# A minibinder against a putative NADPH:quinone reductase

Our target was a putative NADPH:quinone reductase from Pseudomonadota. The site lay mostly on its helices, with a few loops at the margins, and a 72-residue minibinder covered it with two helices of its own. Every structure and every shift in binding that follows came from computation, not from experiment.

The target sequence: MPKGFDAVEAAAITTAGLTAWRSLVADGGLKAGDTVLALGTGGVSIWALQIAKLMGATVAITSSFDEKLERASALGADFTINYREHKDWGSAVRQWTGGRGVDHVVEVGGPGTLAQSIDAVRVGGHISLVGVLTGIGGGLPTAALMAKQARLQGLIVGSRRQQQDFVRALDGGAIRPVIDRRFPLEQLAEAFRFDASGSHFGKVGVEW

The starting binder: SREELEAILRTLQAMEPEAQAMLAFFERMRRNADELGLSEEQRQIARNLIAETRDLIEMVRQMIREVREALS

Computed backbone of the complex, before any changes:
Amino acid sequence: MPKGFDAVEAAAITTAGLTAWRSLVADGGLKAGDTVLALGTGGVSIWALQIAKLMGATVAITSSFDEKLERASALGADFTINYREHKDWGSAVRQWTGGRGVDHVVEVGGPGTLAQSIDAVRVGGHISLVGVLTGIGGGLPTAALMAKQARLQGLIVGSRRQQQDFVRALDGGAIRPVIDRRFPLEQLAEAFRFDASGSHFGKVGVEW
Amino acid sequence: SREELEAILRTLQAMEPEAQAMLAFFERMRRNADELGLSEEQRQIARNLIAETRDLIEMVRQMIREVREALS
Repeated sequence: MPKGFDAVEAAAITTAGLTAWRSLVADGGLKAGDTVLALGTGGVSIWALQIAKLMGATVAITSSFDEKLERASALGADFTINYREHKDWGSAVRQWTGGRGVDHVVEVGGPGTLAQSIDAVRVGGHISLVGVLTGIGGGLPTAALMAKQARLQGLIVGSRRQQQDFVRALDGGAIRPVIDRRFPLEQLAEAFRFDASGSHFGKVGVEW
Repeated sequence: SREELEAILRTLQAMEPEAQAMLAFFERMRRNADELGLSEEQRQIARNLIAETRDLIEMVRQMIREVREALS
């Protein structure tokens, strides 16, 4: 039987696919030939990678772990970069596009990554702010955003209560409690079809 | 609390039809793969996304059942 807080957490975790779908397709207008930057190798970013590749886009993806980047490449990522080894990853992504910048950024980091996401995005591109893993507070680089003529769109899938709980749990560096193991379907979803390799890297799970 | 569970239920109930629209989109792409010129890699990705979206829909349905049971 789910608790109210546990059910909110479970709903937030299962929204990764819907978040990626809204970011790229519903709100982002993703088209074949577009270039996408997905930050990290968590569930939203891995869903975004697969959706983008299905639709004929070119994908760059970031992570702090080389082994996760190797797995992302196996899933079709066209460019990978370790942001711990390359502190100026936004510029590196832009250079990878030949200086133009990417059409779409799936932004899970928030204020700690946003400046580099703006650097990576093309003039007139779209940044979907779907997470705040680097914190809730912080300045918006308004001059840089204006210079890029970029769209910055906030997106949270779920109820108004779920949105408030998510933001509150992250405030001040707080992290949501560990996933409640009373949802066995979630465990089965994490272990589905991606073989019994024992990999924590999944197509739909929250992995880092 | 009961109020929180009711809000969660409304959220989950809104998620299900959206996930079904996602599934229908991926299934349409797979059915029309020849017309769309999908590569073998894209065809495999479509199969993976269809399976993953079906699993997502089942997880949402299970959570709806659990929340309704808790509210009863």

On binder helix 1, M15 and E18 lay against target L18, while M22, F25 and F26 gathered around target W21. On helix 2, I45, L49, E52 and L56 ran along the target helix bearing W47, Q50 and L54.

Each step altered the best design so far, which I'll call the template, and was compared with it. Substitutions always refer to the binder.

## Around target L18 and W47

We began with M15V, on helix 1, and computed binding went down. The methionine had reached target T15 and L18, whereas valine kept only L18. The binder also shifted, taking its M63 away from target A11. Valine was probably too short to span the same surface.

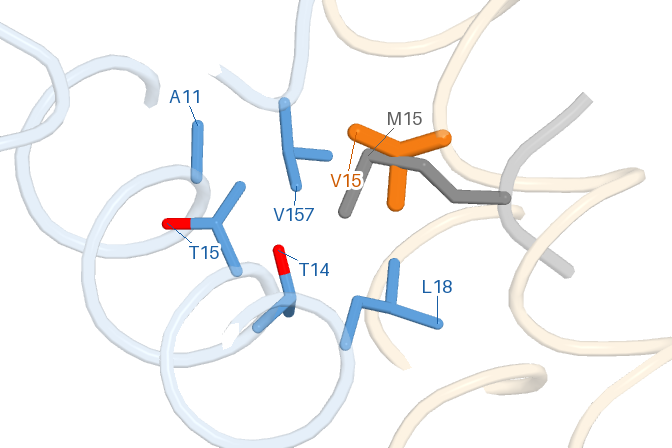
M15V near target T15 and L18, with the old side chain in gray, the new one in orange and target residues in blue. Throughout, dashed lines are the polar contacts of just the one model drawn; some don't hold up in repeat predictions, and the text doesn't count them.

Next came L49Y, on helix 2, which ranked far lower. The leucine had nestled among target W47, Q50, I51 and L54. With tyrosine, the binder could not be placed reliably, so we had no new contacts to inspect. My inference is that a large ring with a polar tip did not fit this mostly nonpolar hollow.

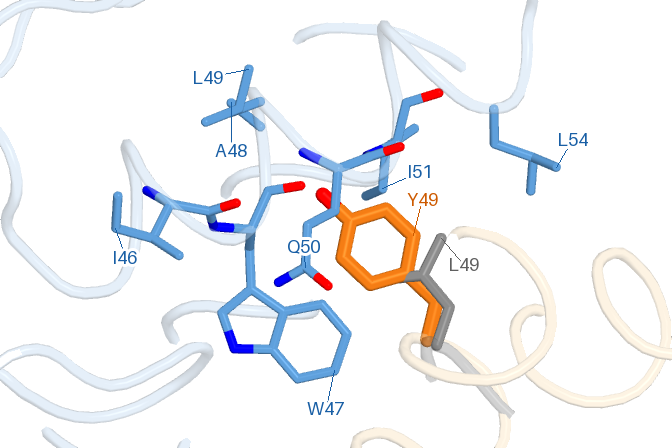
L49Y, with the variant laid onto the earlier pose, among target W47, Q50, I51 and L54.

With E18R, back on helix 1, computed binding fell sharply. The glutamate had rested on target L18 and formed a salt bridge with target R22, while the variant gave no trustworthy binding arrangement. Setting one arginine opposite another plausibly turned attraction into repulsion.

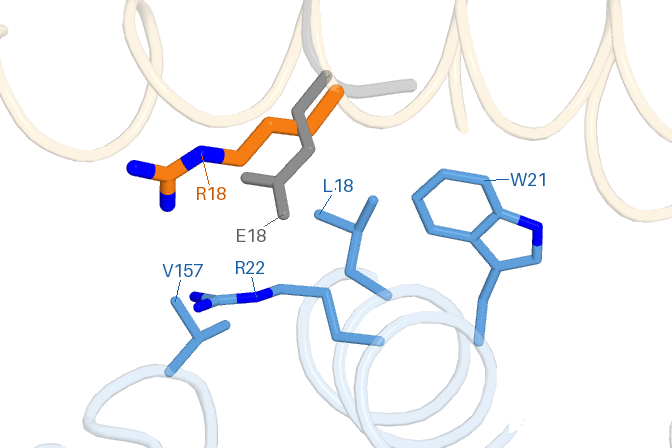
E18R beside target L18, W21 and R22.

E52M, on helix 2, ranked higher and became the template. Both side chains lay against target W47, but methionine offered a flexible, nonpolar surface, which likely suited the indole ring better than a charged group did. As the binder shifted, its M59 gained target I13 and its M63 lost target A11.

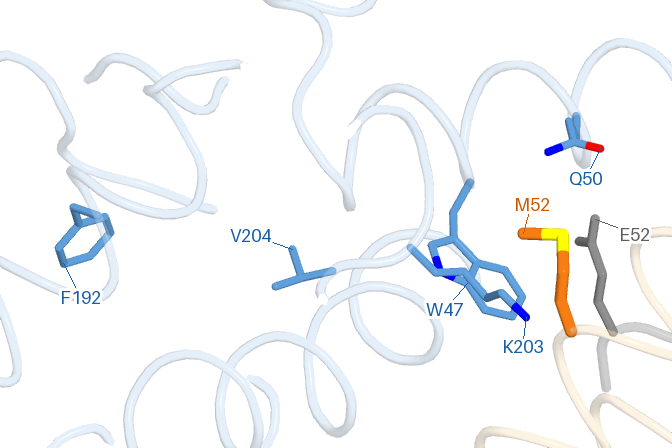
E52M beside target W47 and Q50.

## The margins near target Q162, G76 and L54

The T11N variant was expected to be a weaker binder. On helix 1, the threonine had made a hydrogen bond to target Q162. The pose moved, and asparagine found no lasting partner. Both residues can form hydrogen bonds, so the difference may have lain in geometry, or in asparagine's poor fit to a helix.

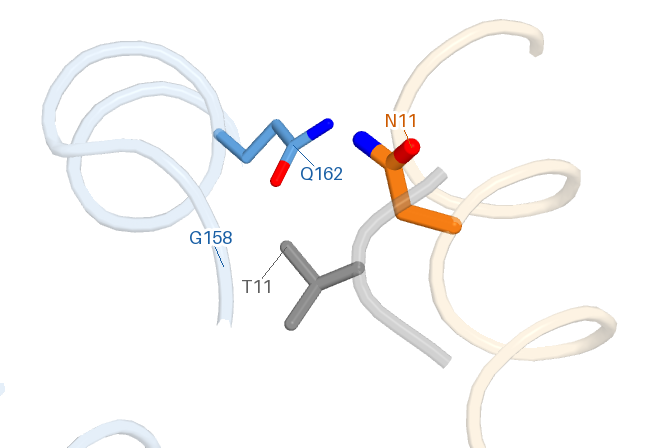
T11N near target G158 and Q162.

The following step, L12I/E41G, left computed binding about where it was. Neither leucine nor isoleucine at binder position 12 engaged the target consistently. On helix 2, E41 had only grazed target G76, and glycine made no stable contact. Binder M15 lost target T14, apparently at little cost, and the template stayed as it was.

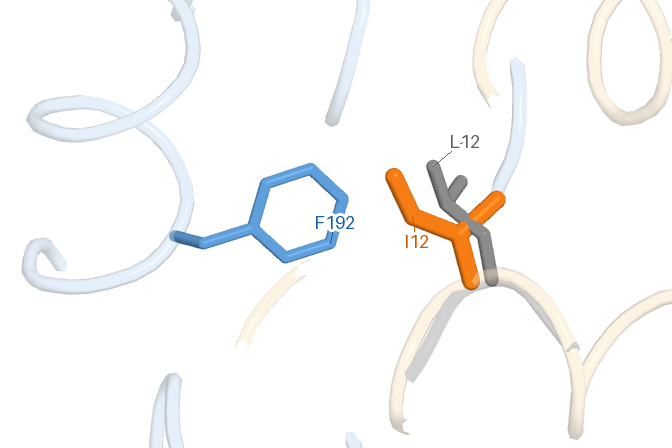
L12I, with the old binder laid onto the new pose, shown with target F192.

L38E, in the binder's loop, ranked lower. The leucine had merely brushed target L54, and glutamate held no contact, but the effects spread further. Binder Q42 lost its hydrogen bond to the backbone of target L54, and binder E18 and I45 lost their packing against target R22 and Q50, respectively. New contacts from binder I8 and M15 evidently did not compensate. Perhaps the leucine had helped position the helices.

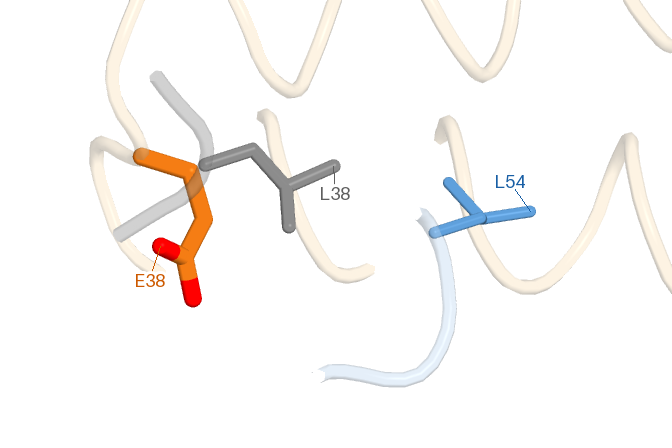
L38E near target L54.

## Between target W21, W47 and L54

M22L, on helix 1, sent computed binding steeply down. Methionine had touched target G17, L18, W21 and W47, and leucine kept all of these except W47. In the shifted pose binder F26 picked up that tryptophan, but binder M15 lost target L18, and binder E18 lost its packing against target W21 and R22. This exchange looks conservative on paper, yet the site seemed to need methionine's unbranched reach.

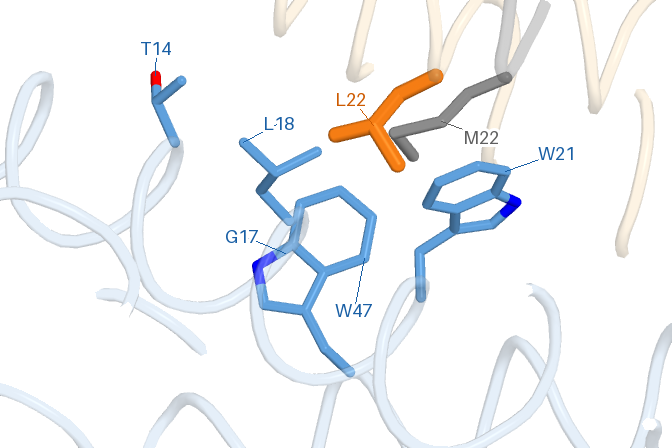
M22L among target G17, L18, W21 and W47.

L49Y then came up again, now on the template carrying M52, and once more ranked far lower. Where leucine had fitted among target W47, Q50, I51 and L54, tyrosine yielded no dependable pose. The nearby methionine had apparently done nothing to accommodate the ring.

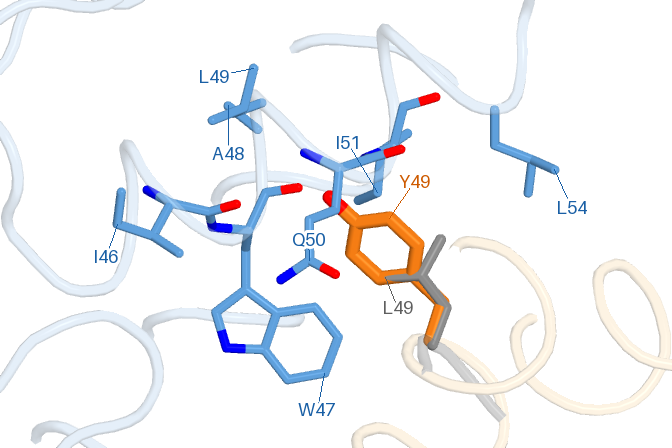
L49Y, with the variant laid onto the earlier pose, beside target W47, Q50, I51 and L54.

M29Y, on helix 1, was expected to give a stronger binder, and it was carried forward. Methionine had touched only target L54, while tyrosine covered both L54 and M55. With the accompanying shift, binder F25 reached target V25, and binder Q42 gained a hydrogen bond to the backbone of target K53. Here there seemed to be room for a broad ring to cover more nonpolar surface.

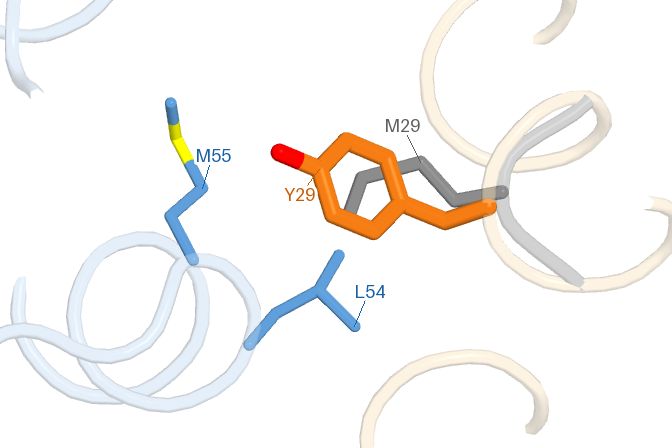
M29Y, with the old binder laid onto the new pose, beside target L54 and M55.

After T53W, on helix 2, computed binding dropped a long way. Threonine had scarcely met target W47, whereas tryptophan lay against target T14, G17, L18 and W47. But the binder moved: its Q42 lost the bond to target K53, its I45 lost target Q50, and its L49 lost target I51. The bulky ring probably wedged into an already fitted interface, gaining contacts at its neighbours' expense.

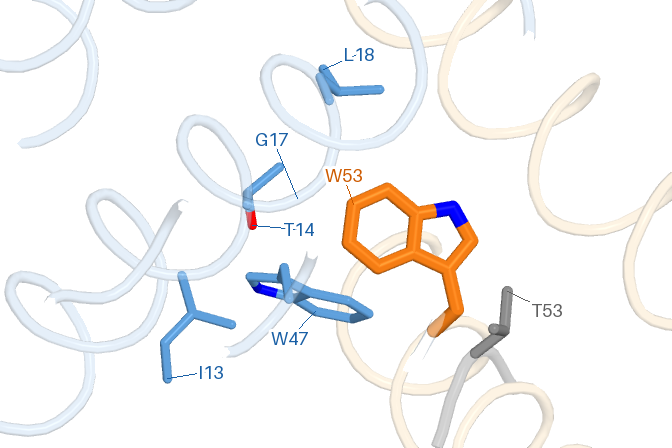
T53W among target T14, G17, L18 and W47.

## Around target A7, R22 and F166

The pair T11I/M63E ranked lower. On helix 1, isoleucine gave up threonine's hydrogen bond to target Q162 and leaned on target F166 instead. On helix 2, glutamate traded methionine's contact with target A10 for packing and a backbone hydrogen bond at target A7. Binder L56 also lost target T14. The lost bond or the added charge could have been responsible, but this step could not separate them.

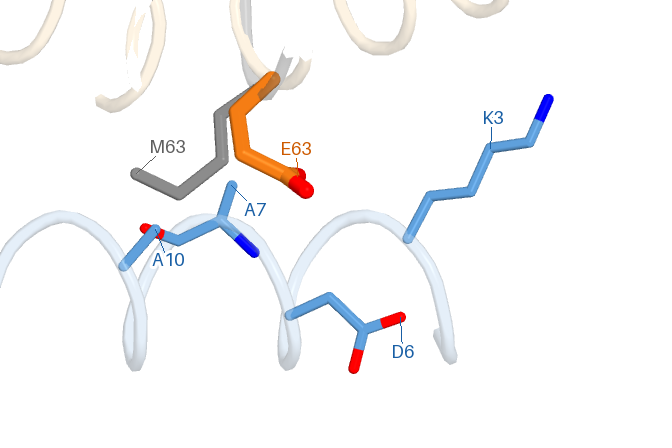
M63E, with the old binder laid onto the new pose, near target A7 and A10.

E18P/N48K ranked about level with the template and was not kept. Proline touched target L18, as the glutamate had. On helix 2, lysine made a hydrogen bond to target Q50 where asparagine had lacked a partner, while binder Q42 lost its bond to target K53. Gains and losses may have cancelled. Notice that E18 showed no salt bridge in this template, which suggests that the earlier trouble with arginine went beyond removing that bridge.

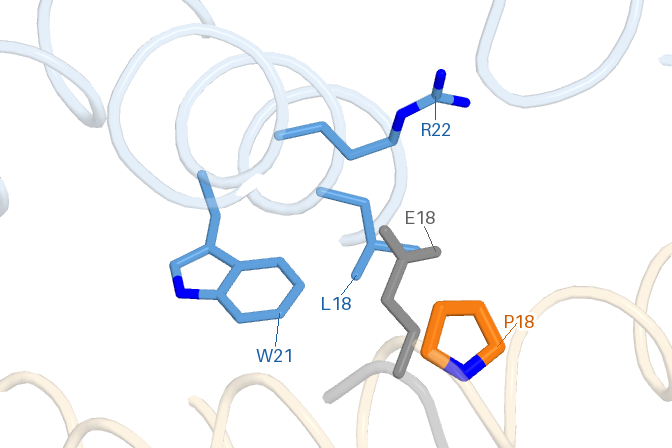
E18P beside target L18, W21 and R22.

Computed binding was essentially unchanged by I8V, early in helix 1, so the template stood. Isoleucine had touched target F166, and valine touched D165 as well. The shifted pose brought binder M63 and E66 onto target I175, but also put binder E4 near the like-charged target D165, possibly offsetting the extra packing.

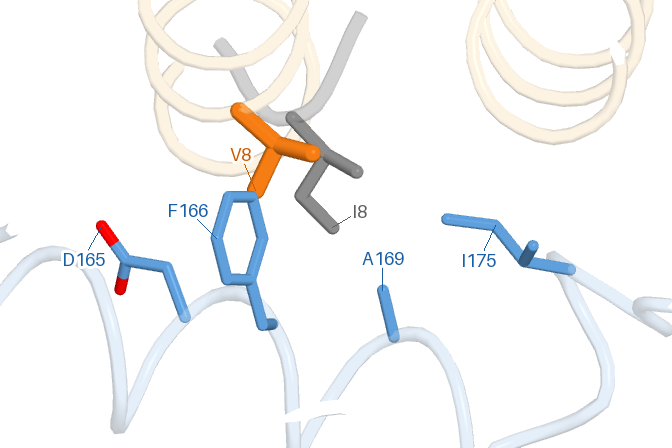
I8V near target D165, F166, A169 and I175.

## Along binder helix 2

With E41F/D55E, computed binding went up, and both substitutions entered the template. Binder E41 had held no lasting contact, whereas phenylalanine settled against target L75 and G76. Binder position 55 stayed out of steady contact with either side chain. The new ring contact offered the more obvious explanation, but glutamate also favors helices more than aspartate does, and neither substitution was tried alone.

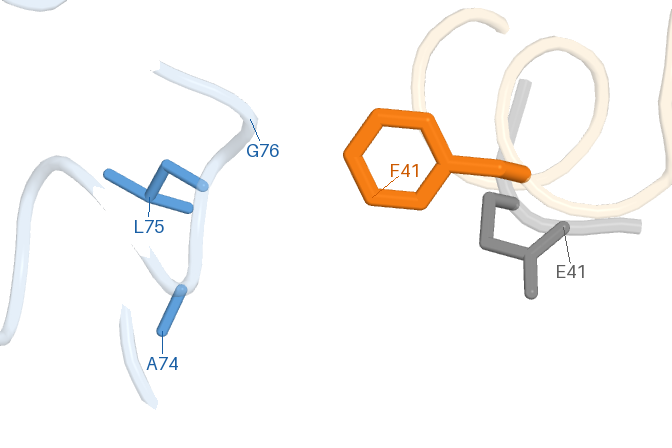
E41F beside target A74, L75 and G76.

The L56H/M63D variant was expected to be a much weaker binder. Leucine had rested on target W47, while histidine only skimmed target T15 and L18. Aspartate lost methionine's contact with target T14, and binder M59 came away from that residue too. Making both positions more polar probably undid useful packing, though we could not apportion the loss.

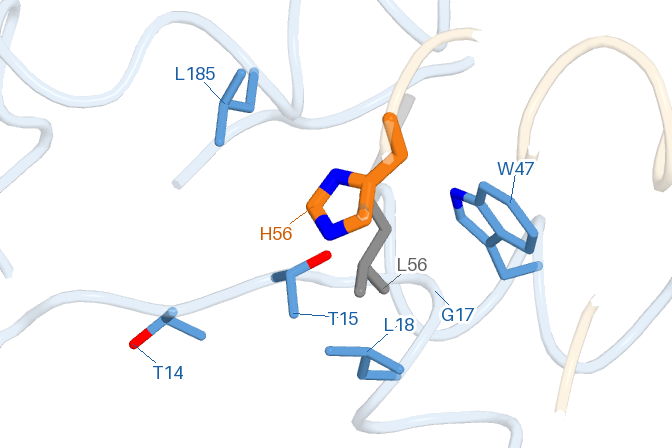
L56H among target T14, T15, L18 and W47.

## Binder helix 1 at target W21

F26Y ranked far below the template. Phenylalanine had lain among target W21, I51 and L54, and tyrosine kept the first two but lost L54 as the pose shifted. The only chemical addition was a hydroxyl group, which likely had neither room nor a good hydrogen-bonding partner in those surroundings.

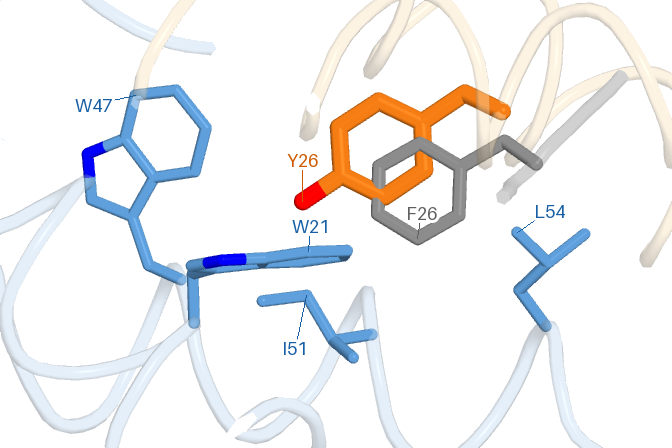
F26Y among target W21, W47, I51 and L54.

A21V made no appreciable difference to computed binding and was not adopted. Although the pose moved, alanine and valine both made only glancing contact with target W21, so the extra bulk seemed to find little use.

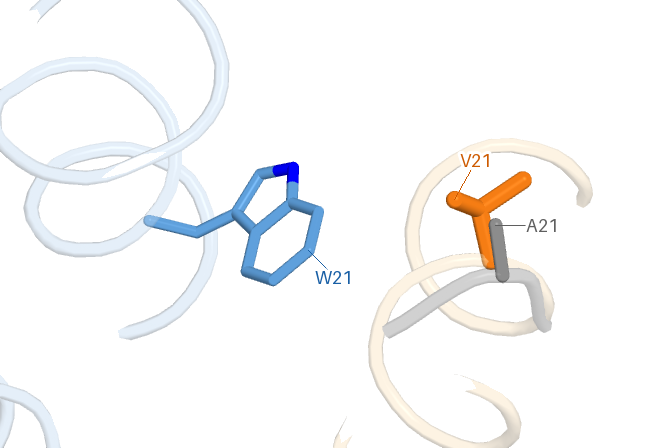
A21V beside target W21.

## The interface as a whole

The best design carried M29Y/E41F/E52M/D55E. It ranked far higher than the starting binder, and its interface was predicted with confidence.

Its sequence: SREELEAILRTLQAMEPEAQAMLAFFERYRRNADELGLSEFQRQIARNLIAMTRELIEMVRQMIREVREALS

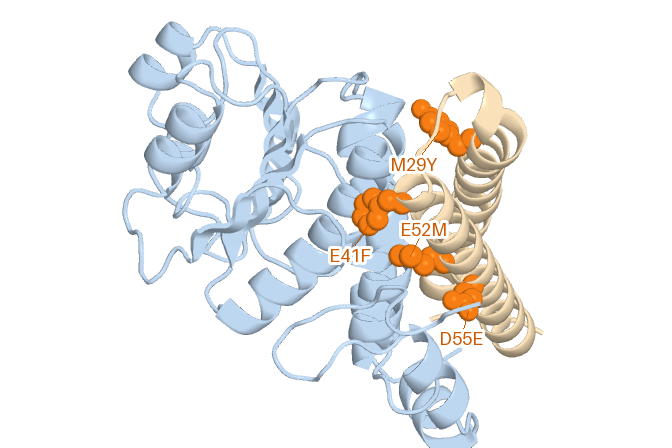
The whole final complex, with the target in pale blue, the binder in pale orange and the side chains that differ from the start as orange spheres.

So what did this target want? The predictions favored a closely fitted nonpolar core over target L18, W21, W47, I51 and L54. On the binder, that meant long, flexible methionines at 15 and 22, phenylalanine at 26, leucine at 49, and methionine in place of glutamate at 52. Nonpolar residues at 56 and 63 also appeared preferable, although that evidence came from paired substitutions.

At the edges, the predictions favored aromatic rings where there was surface to cover: tyrosine at binder position 29 over target L54 and M55 and, less certainly, phenylalanine at 41 against target L75 and G76. They also favored keeping binder T11 and the loop residue L38. Polar contacts framed the final model, with binder E18 paired to target R22 and binder Q42 bonded to the backbone of target K53 and L54.

What the predictions disfavored was an arginine facing target R22, shorter branched replacements for binder M15 and M22, and extra bulk or hydroxyl groups at binder positions 26, 49 and 53. Computed binding was best when the core kept its fit and larger side chains went at the rim.